# Mutating a minibinder against the gliding motility lipoprotein GldH

Target, GldH from Flavobacteriales: MVKKCFLIFVLGVSVGSCDTSIELIFNELPNEGWPQDQWKTFSYKNRLADNETSLYWILRHDNYYPYANIFFIAELTTPKGLTQYDTLNYRLANADGSWLGAGMYLHELRLAYMERFLFEEPGNYLFRLRPAVRPNDSVVADSVLLGLHQIGLEIRTSPND

Starting binder, 77 residues: PSEQDLKDGAIEIMMRVFGDLVHEHGDLPAEDVQKLHNARSREAAIAELGSDEPLNAFNATIFRNDNGQLVLHIQER

The predicted pose of the binder on its target:
Amino acid sequence: MVKKCFLIFVLGVSVGSCDTSIELIFNELPNEGWPQDQWKTFSYKNRLADNETSLYWILRHDNYYPYANIFFIAELTTPKGLTQYDTLNYRLANADGSWLGAGMYLHELRLAYMERFLFEEPGNYLFRLRPAVRPNDSVVADSVLLGLHQIGLEIRTSPND
Amino acid sequence: PSEQDLKDGAIEIMMRVFGDLVHEHGDLPAEDVQKLHNARSREAAIAELGSDEPLNAFNATIFRNDNGQLVLHIQER
Repeated sequence: MVKKCFLIFVLGVSVGSCDTSIELIFNELPNEGWPQDQWKTFSYKNRLADNETSLYWILRHDNYYPYANIFFIAELTTPKGLTQYDTLNYRLANADGSWLGAGMYLHELRLAYMERFLFEEPGNYLFRLRPAVRPNDSVVADSVLLGLHQIGLEIRTSPND
Repeated sequence: PSEQDLKDGAIEIMMRVFGDLVHEHGDLPAEDVQKLHNARSREAAIAELGSDEPLNAFNATIFRNDNGQLVLHIQER
């Protein structure tokens, strides 16, 4: 018994053998902006075998963010050291320029990363995120992305039933 | 932003996630969801709702992990 939810699932022989769980992990984004060469790391300790989840990025930006989209490279490293990369492209604005994110001054979005992800084994999983080079730009490695305030990773169990 | 500003912003997002979860679970009517979104502690949430009963399905803890990152952990009881 390590948390307040001791053995709530003592007789887990019924439907929903895994209780609903959400973990939301935040990183700081500096006022100077988010440099292209700077990874943000999100450390998750998975305690269950075959833990099926949904993964989302939580982004909050201001009105000075200069683009209608944001491009990311995401990295996942498993406890055994296996690494995968994803290139991500998220819309932040409608065609008319209005922001999609909720809020008047700070615009918040919940961005699908992996809507069904299986954590096969217990252990430490390392997620990293950084801005990606925008298509059709000859962007130098030290470009800095302004107007971003918070970036978080949401890991939500999927209680299959 | 200062360290406190970052913490406050993260907590706002965390409370939005928690309030939405409690509503989706069926323990909180739609008209009360905003009260949880605006709450900044369990005690404040109970005061606004007038009861702790909608919160009983979940434990929610905000902490800093071993890497110093701010984390919300929600677990169904």

The site is a stretch of the target's β-sheet and the loop leading into it. Strand 2 of the starting binder pairs with this sheet: binder L70, L72, I74 and E76 form backbone hydrogen bonds with target F26, L24, I22 and T20, respectively. Binder helix 1 covers the hydrophobic side chains of target I22, L24 and F26, with salt bridges to target R60, E108 and R156 around them.

All structures here are computed, and effects on binding are judged from those models rather than measured. Each step mutates the working design, meaning the best one so far, and is compared with it.

## Strand 2 and the rim of the interface

Step 1 is V71L, in strand 2, where the valine rests against target E23 and I25. The mutation is predicted to weaken the interaction greatly. Leucine keeps only the I25 contact, and binder I74 loses its packing on target I22. A β-branched valine suits a strand, and the longer leucine may fit this spot less well.

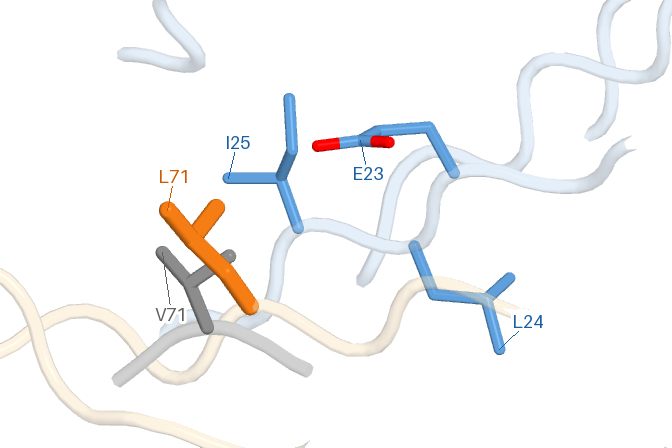
V71L beside target E23, L24 and I25, with the old side chain gray, the new one orange and target residues blue. These views use one predicted model apiece and draw its polar contacts as dashes; a bond that most other predictions lack is treated as absent in the text.

Step 2 combines E24A and N67D. Binder E24, in helix 1, forms a salt bridge with target R156, and the loop residue N67 hydrogen-bonds to target S43. The result is likely a better binder, and it becomes the working design. A24 has no steady target contact, while D67 keeps the bond to S43. A carboxylate may accept that bond more strongly, and the salt bridge appears dispensable, but neither mutation can be credited alone.

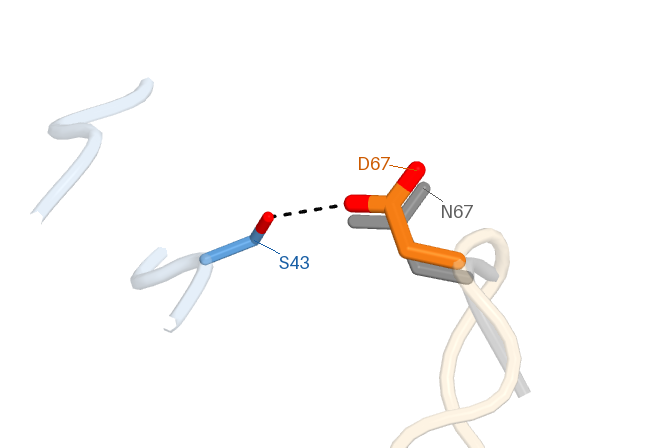
N67D next to target S43.

## Helix 2 and the N-terminal region

Step 3 is K35A, at a helix 2 position with no steady target contact. If the binder takes on this mutation, its engagement will likely be impaired, so it is set aside. The alanine makes no contact either, and binder E76 moves away from the like-charged target D19. These contacts do not explain the loss.

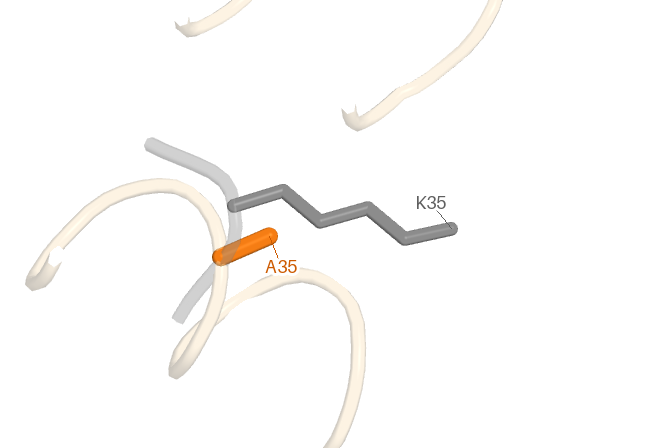
K35A, with no target residue near enough to draw.

Step 4 pairs K35A with D5E in helix 1; neither original residue touches the target steadily. Carrying both, the binder is probably much weaker than the working design. E5 only grazes target Q150, and binder I13 loses its packing on that residue. K35A is unfavorable alone and may contribute, but the larger drop has no clear structural cause.

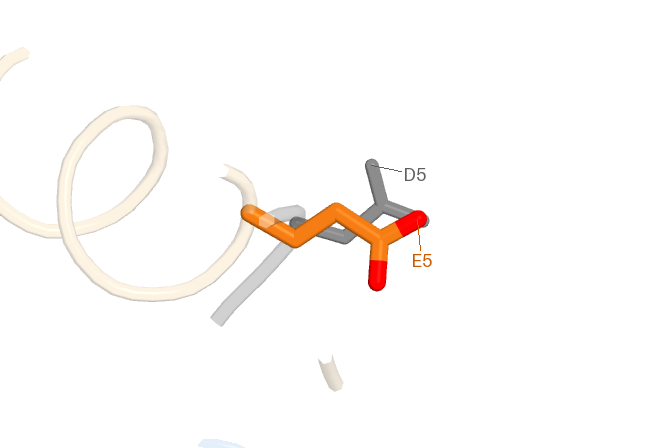
D5E, with no target residue close enough to show.

Step 5 makes P1S and F58A. Binder P1 lies against target N31, while F58, in strand 1, has no steady target contact. The pair is expected to weaken the interaction sharply. Neither new residue holds a contact, and binder I13 and M14 come away from target Q150 and F26, respectively. Removing a large aromatic side chain could disturb the binder's own packing, though the lost proline contact may matter too.

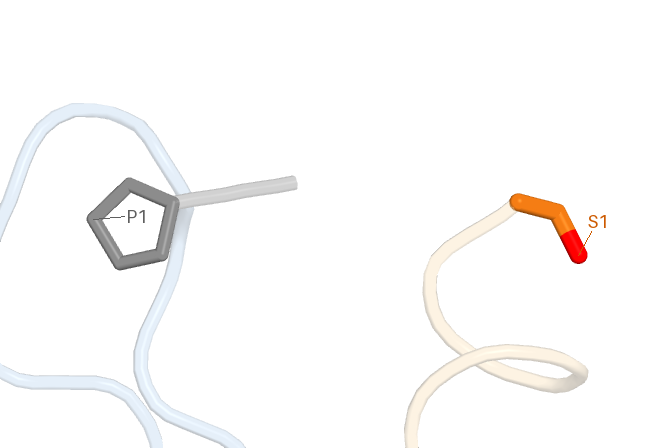
P1S, with the old binder laid onto the new pose and no target residue within drawing range.

Step 6 is A10L, at a helix 1 alanine that sits against target F26. This is likely a far poorer binder. The leucine still meets F26, but the pose shifts: binder I13 leaves target E108 and Q150, and binder M14 leaves F26. The space here seems to fit a methyl group, so extra bulk probably displaces the helix.

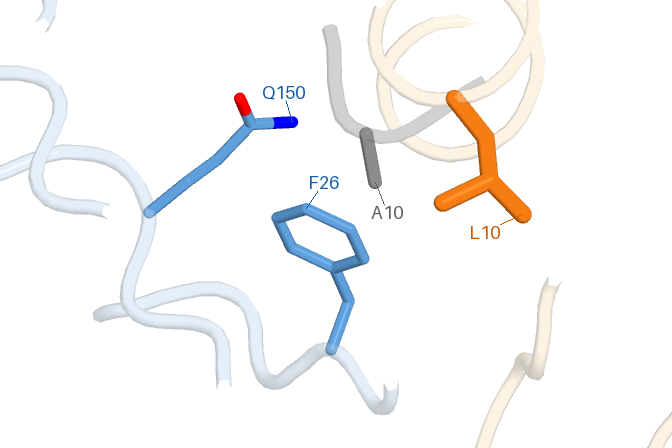
A10L with target F26 and Q150.

Step 7 tests D5E alone, replacing an aspartate with no steady target contact. Engagement will likely be preserved, and the working design is unchanged. The glutamate keeps the charge and also makes no steady contact. D5E by itself therefore does not account for the predicted loss in step 4.

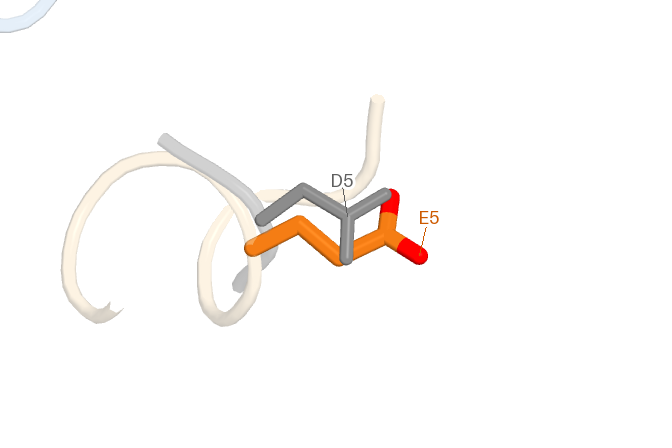
D5E as a single mutation, with no target residue near enough to draw.

## Helix 1 and its neighbors on the sheet

Step 8 combines G9L and L21Q. Binder G9 just brushes target R60 and Q150, and binder L21 packs against target I22. With both mutations, the binder is probably much weaker. L9 packs on Q150, and Q21 stays on I22 while adding a hydrogen bond to target R156. However, the pose shifts, and binder I13 and M14 lose the same contacts as in step 6. Crowding at position 9 or polarity at position 21 could outweigh the new contacts.

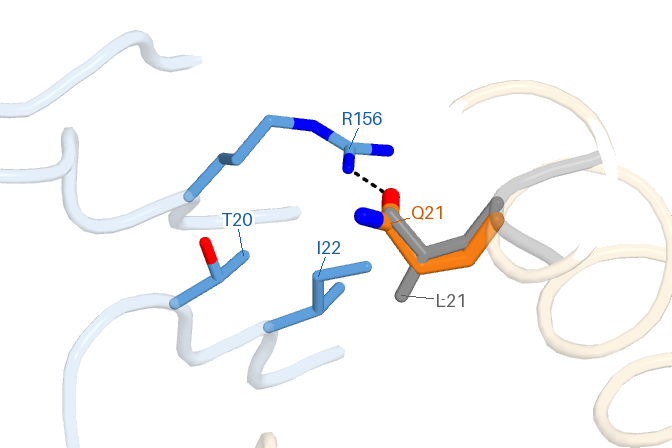
L21Q near target T20, I22 and R156, with the old binder laid onto the new pose.

Step 9 makes L21I and L70I. Binder L21 touches target I22, and binder L70 pairs through its backbone with target F26. The computed interaction weakens markedly. Both isoleucines keep those contacts, yet binder A10, I74 and E76 lose their packing on target F26, I22 and D19, respectively. Since hydrophobicity is retained, shape is the likelier problem, at either position or both.

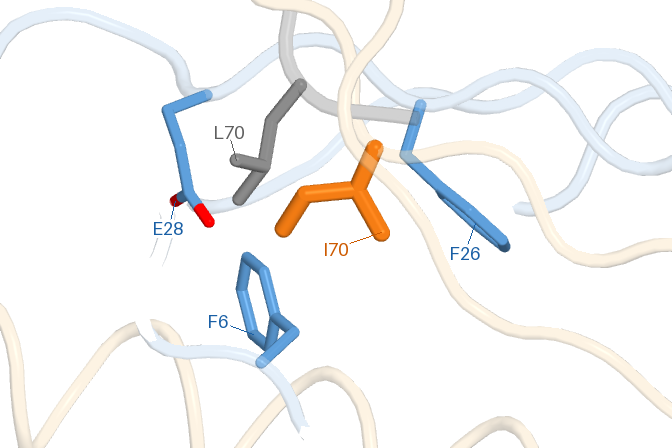
L70I with target F6, F26 and E28.

Step 10 is L21N alone, again replacing the leucine that covers target I22. It is likely a far poorer binder, and the prediction settles on no reliable pose, so its contacts cannot be read. A short polar amide is plausibly a poor partner for isoleucine. Together with steps 8 and 9, this suggests that leucine's shape and hydrophobicity both matter here, although only N21 is tested alone.

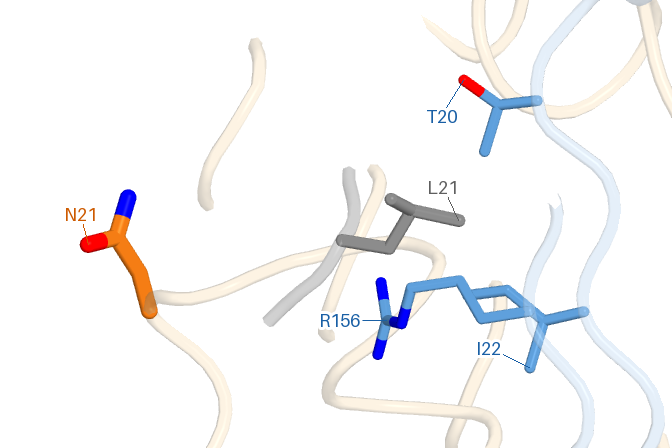
L21N near target T20, I22 and R156, with the variant laid onto the earlier design's pose.

Step 11 pairs V17S with E76Q. Binder V17 packs on target I22 and L24; binder E76 lies against target D19 and T20, hydrogen-bonding to T20 but sharing D19's negative charge. Engagement will likely be severely impaired. S17 barely reaches target L24 and E154. Q76 removes the charge conflict and keeps the bonds to the T20 backbone, but loses the one to its side chain. Lost hydrophobic packing at position 17 is a plausible cause, though it is not isolated.

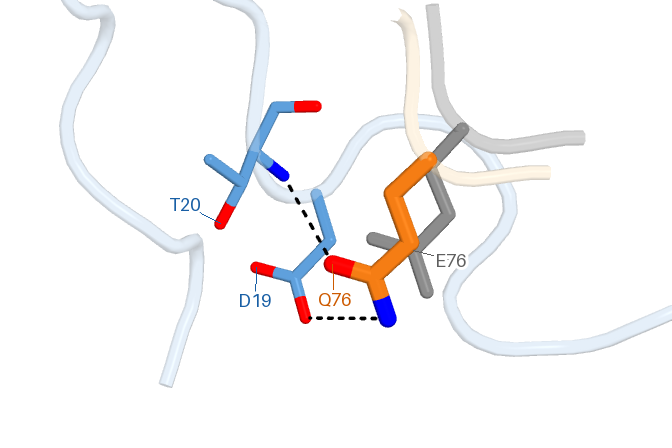
E76Q beside target D19 and T20.

Step 12 is E12R, at the helix 1 glutamate that forms a salt bridge with target R60. Carrying it, the binder is probably much weaker. The new arginine lies close to R60, so an attraction becomes a likely repulsion. None of the mutations from steps 3 to 12 is carried forward.

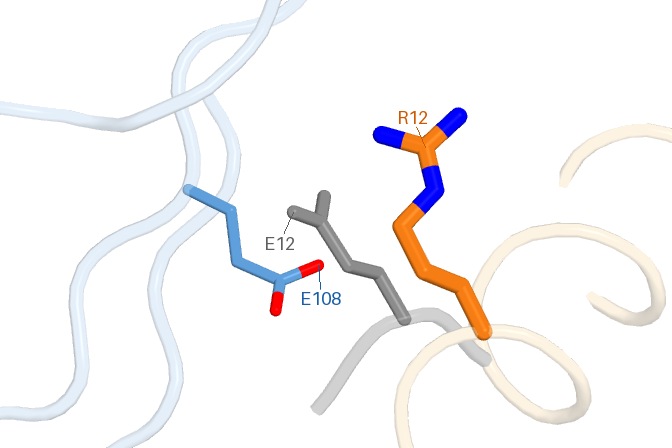
E12R with target E108, the old binder laid onto the new pose.

## Helical positions away from the target

Step 13 is E3N, near the start of helix 1, where the glutamate has no steady target contact. The mutation is predicted to leave the interaction about the same and is not kept. The asparagine makes no steady contact either, and binder I13 loses its packing on target Q150. That contact also disappears in several earlier steps, but its loss alone seems to cost little.

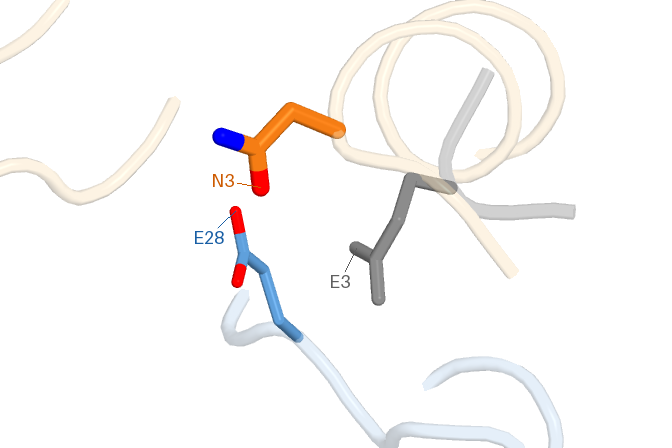
E3N with target E28.

Step 14 is A39E, at a helix 2 alanine with no steady target contact. This is likely a far better binder, and it becomes the working design. E39 makes no steady contact itself, but the pose shifts. Binder I11 now packs on target I22, and binder M15 on target L24 and E154. Meanwhile, binder A10 and I13 leave target F26, and the salt bridge from binder E12 to target R60 is lost.

Helix 1 thus presents different residues to the same patch. The glutamate presumably acts indirectly, perhaps by altering how the helices sit together, but the contacts do not reveal how.

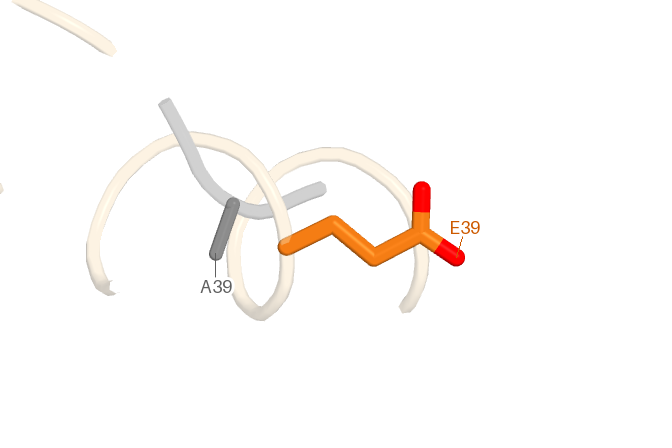
A39E, with no target residue close enough to show.

## The paired strand

Step 15 combines L72I and E76S. Binder L72 pairs with and packs on target L24, while binder E76 lies against target D19 and T20 and hydrogen-bonds to the T20 backbone. Engagement will likely be preserved, and the pair is not adopted. I72 keeps both interactions with L24. S76 retains the backbone pairing and the D19 contact without the like charge, but gives up the other T20 contacts, and binder H73 loses its bond to target E23. Gains and losses may cancel.

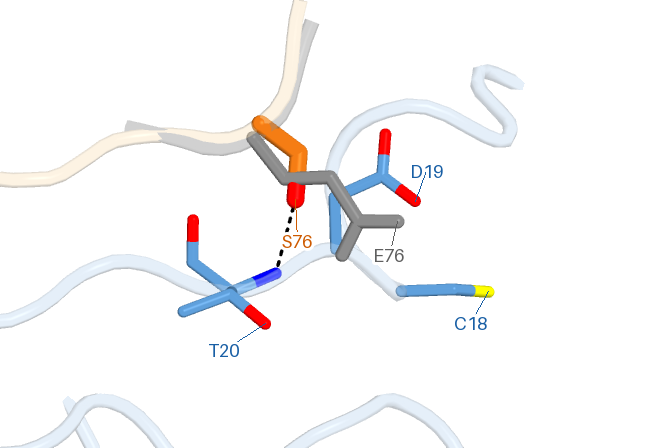
E76S beside target C18, D19 and T20.

Step 16 makes L70M and I74Q. In the current pose, binder L70 only skims target L24 and I25, and binder I74 pairs with target I22 through its backbone. Carrying both mutations, the binder is probably no different in strength, so the working design stands. M70 lightly touches the same residues and target F26, while Q74 keeps the backbone bond. Binder Q75 gains packing on target S21, as binder I11 leaves target I22 and binder E76 leaves target D19. The tolerance probably reflects how little either replaced side chain contributes in this pose.

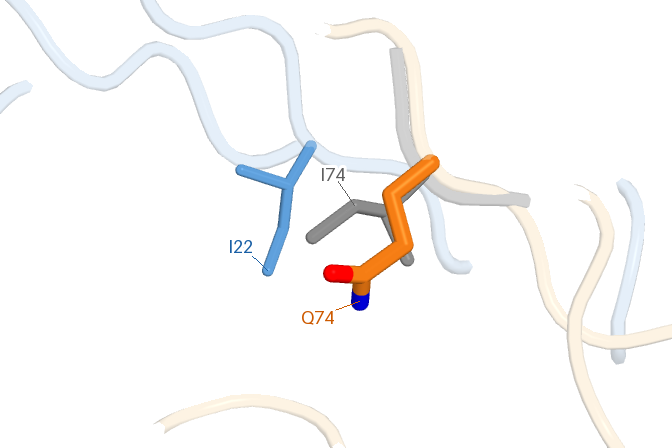
I74Q next to target I22.

## The resulting complex

The best design is the one from step 14, carrying E24A, A39E and N67D. Its interface is modelled with confidence, and it is predicted to bind far better than the starting design.

Final binder: PSEQDLKDGAIEIMMRVFGDLVHAHGDLPAEDVQKLHNERSREAAIAELGSDEPLNAFNATIFRNDDGQLVLHIQER

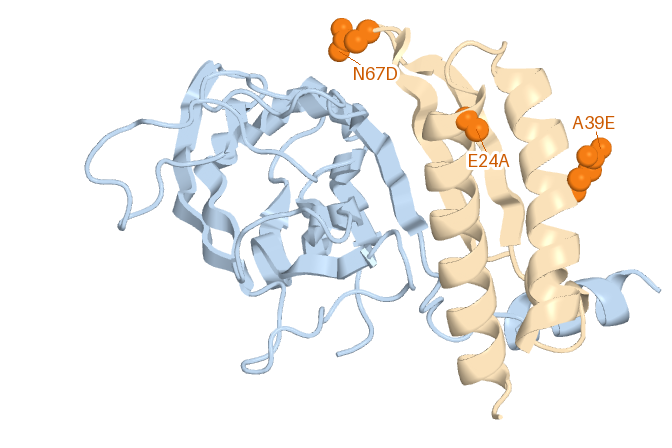
The whole final complex, with the target pale blue, the binder pale orange and the side chains that differ from the start as orange spheres.

## What GldH wants from a binder

The predictions favor a strand that extends the target's sheet, with binder positions 72, 74 and 76 bonding to the backbone of target L24, I22 and T20. Side chains at these positions and at 70 tolerate some paired substitutions in the final pose. Valine is preferred to leucine at binder position 71, against target E23 and I25. Polar binder residues line the strand: D67 bonds to target S43, Q69 to the backbone of target T41 and S43, H73 to target E23, and Q75 to target S21.

The models also favor hydrophobic cover for target I22, L24 and F26, supplied in the final pose by binder I11, M15, F18 and V22. At the margin, binder D20 offers an acid to target R60, and binder H23 bonds to target E28. Away from the interface, glutamate at binder position 39 and lysine at 35 are each favored over alanine, for reasons the contacts leave open.

The changes to avoid are added bulk at binder position 10, asparagine in place of binder L21, and a positive charge facing target R60. These warnings come from the earlier pose and may not all transfer, because helix 1 meets the target differently after A39E.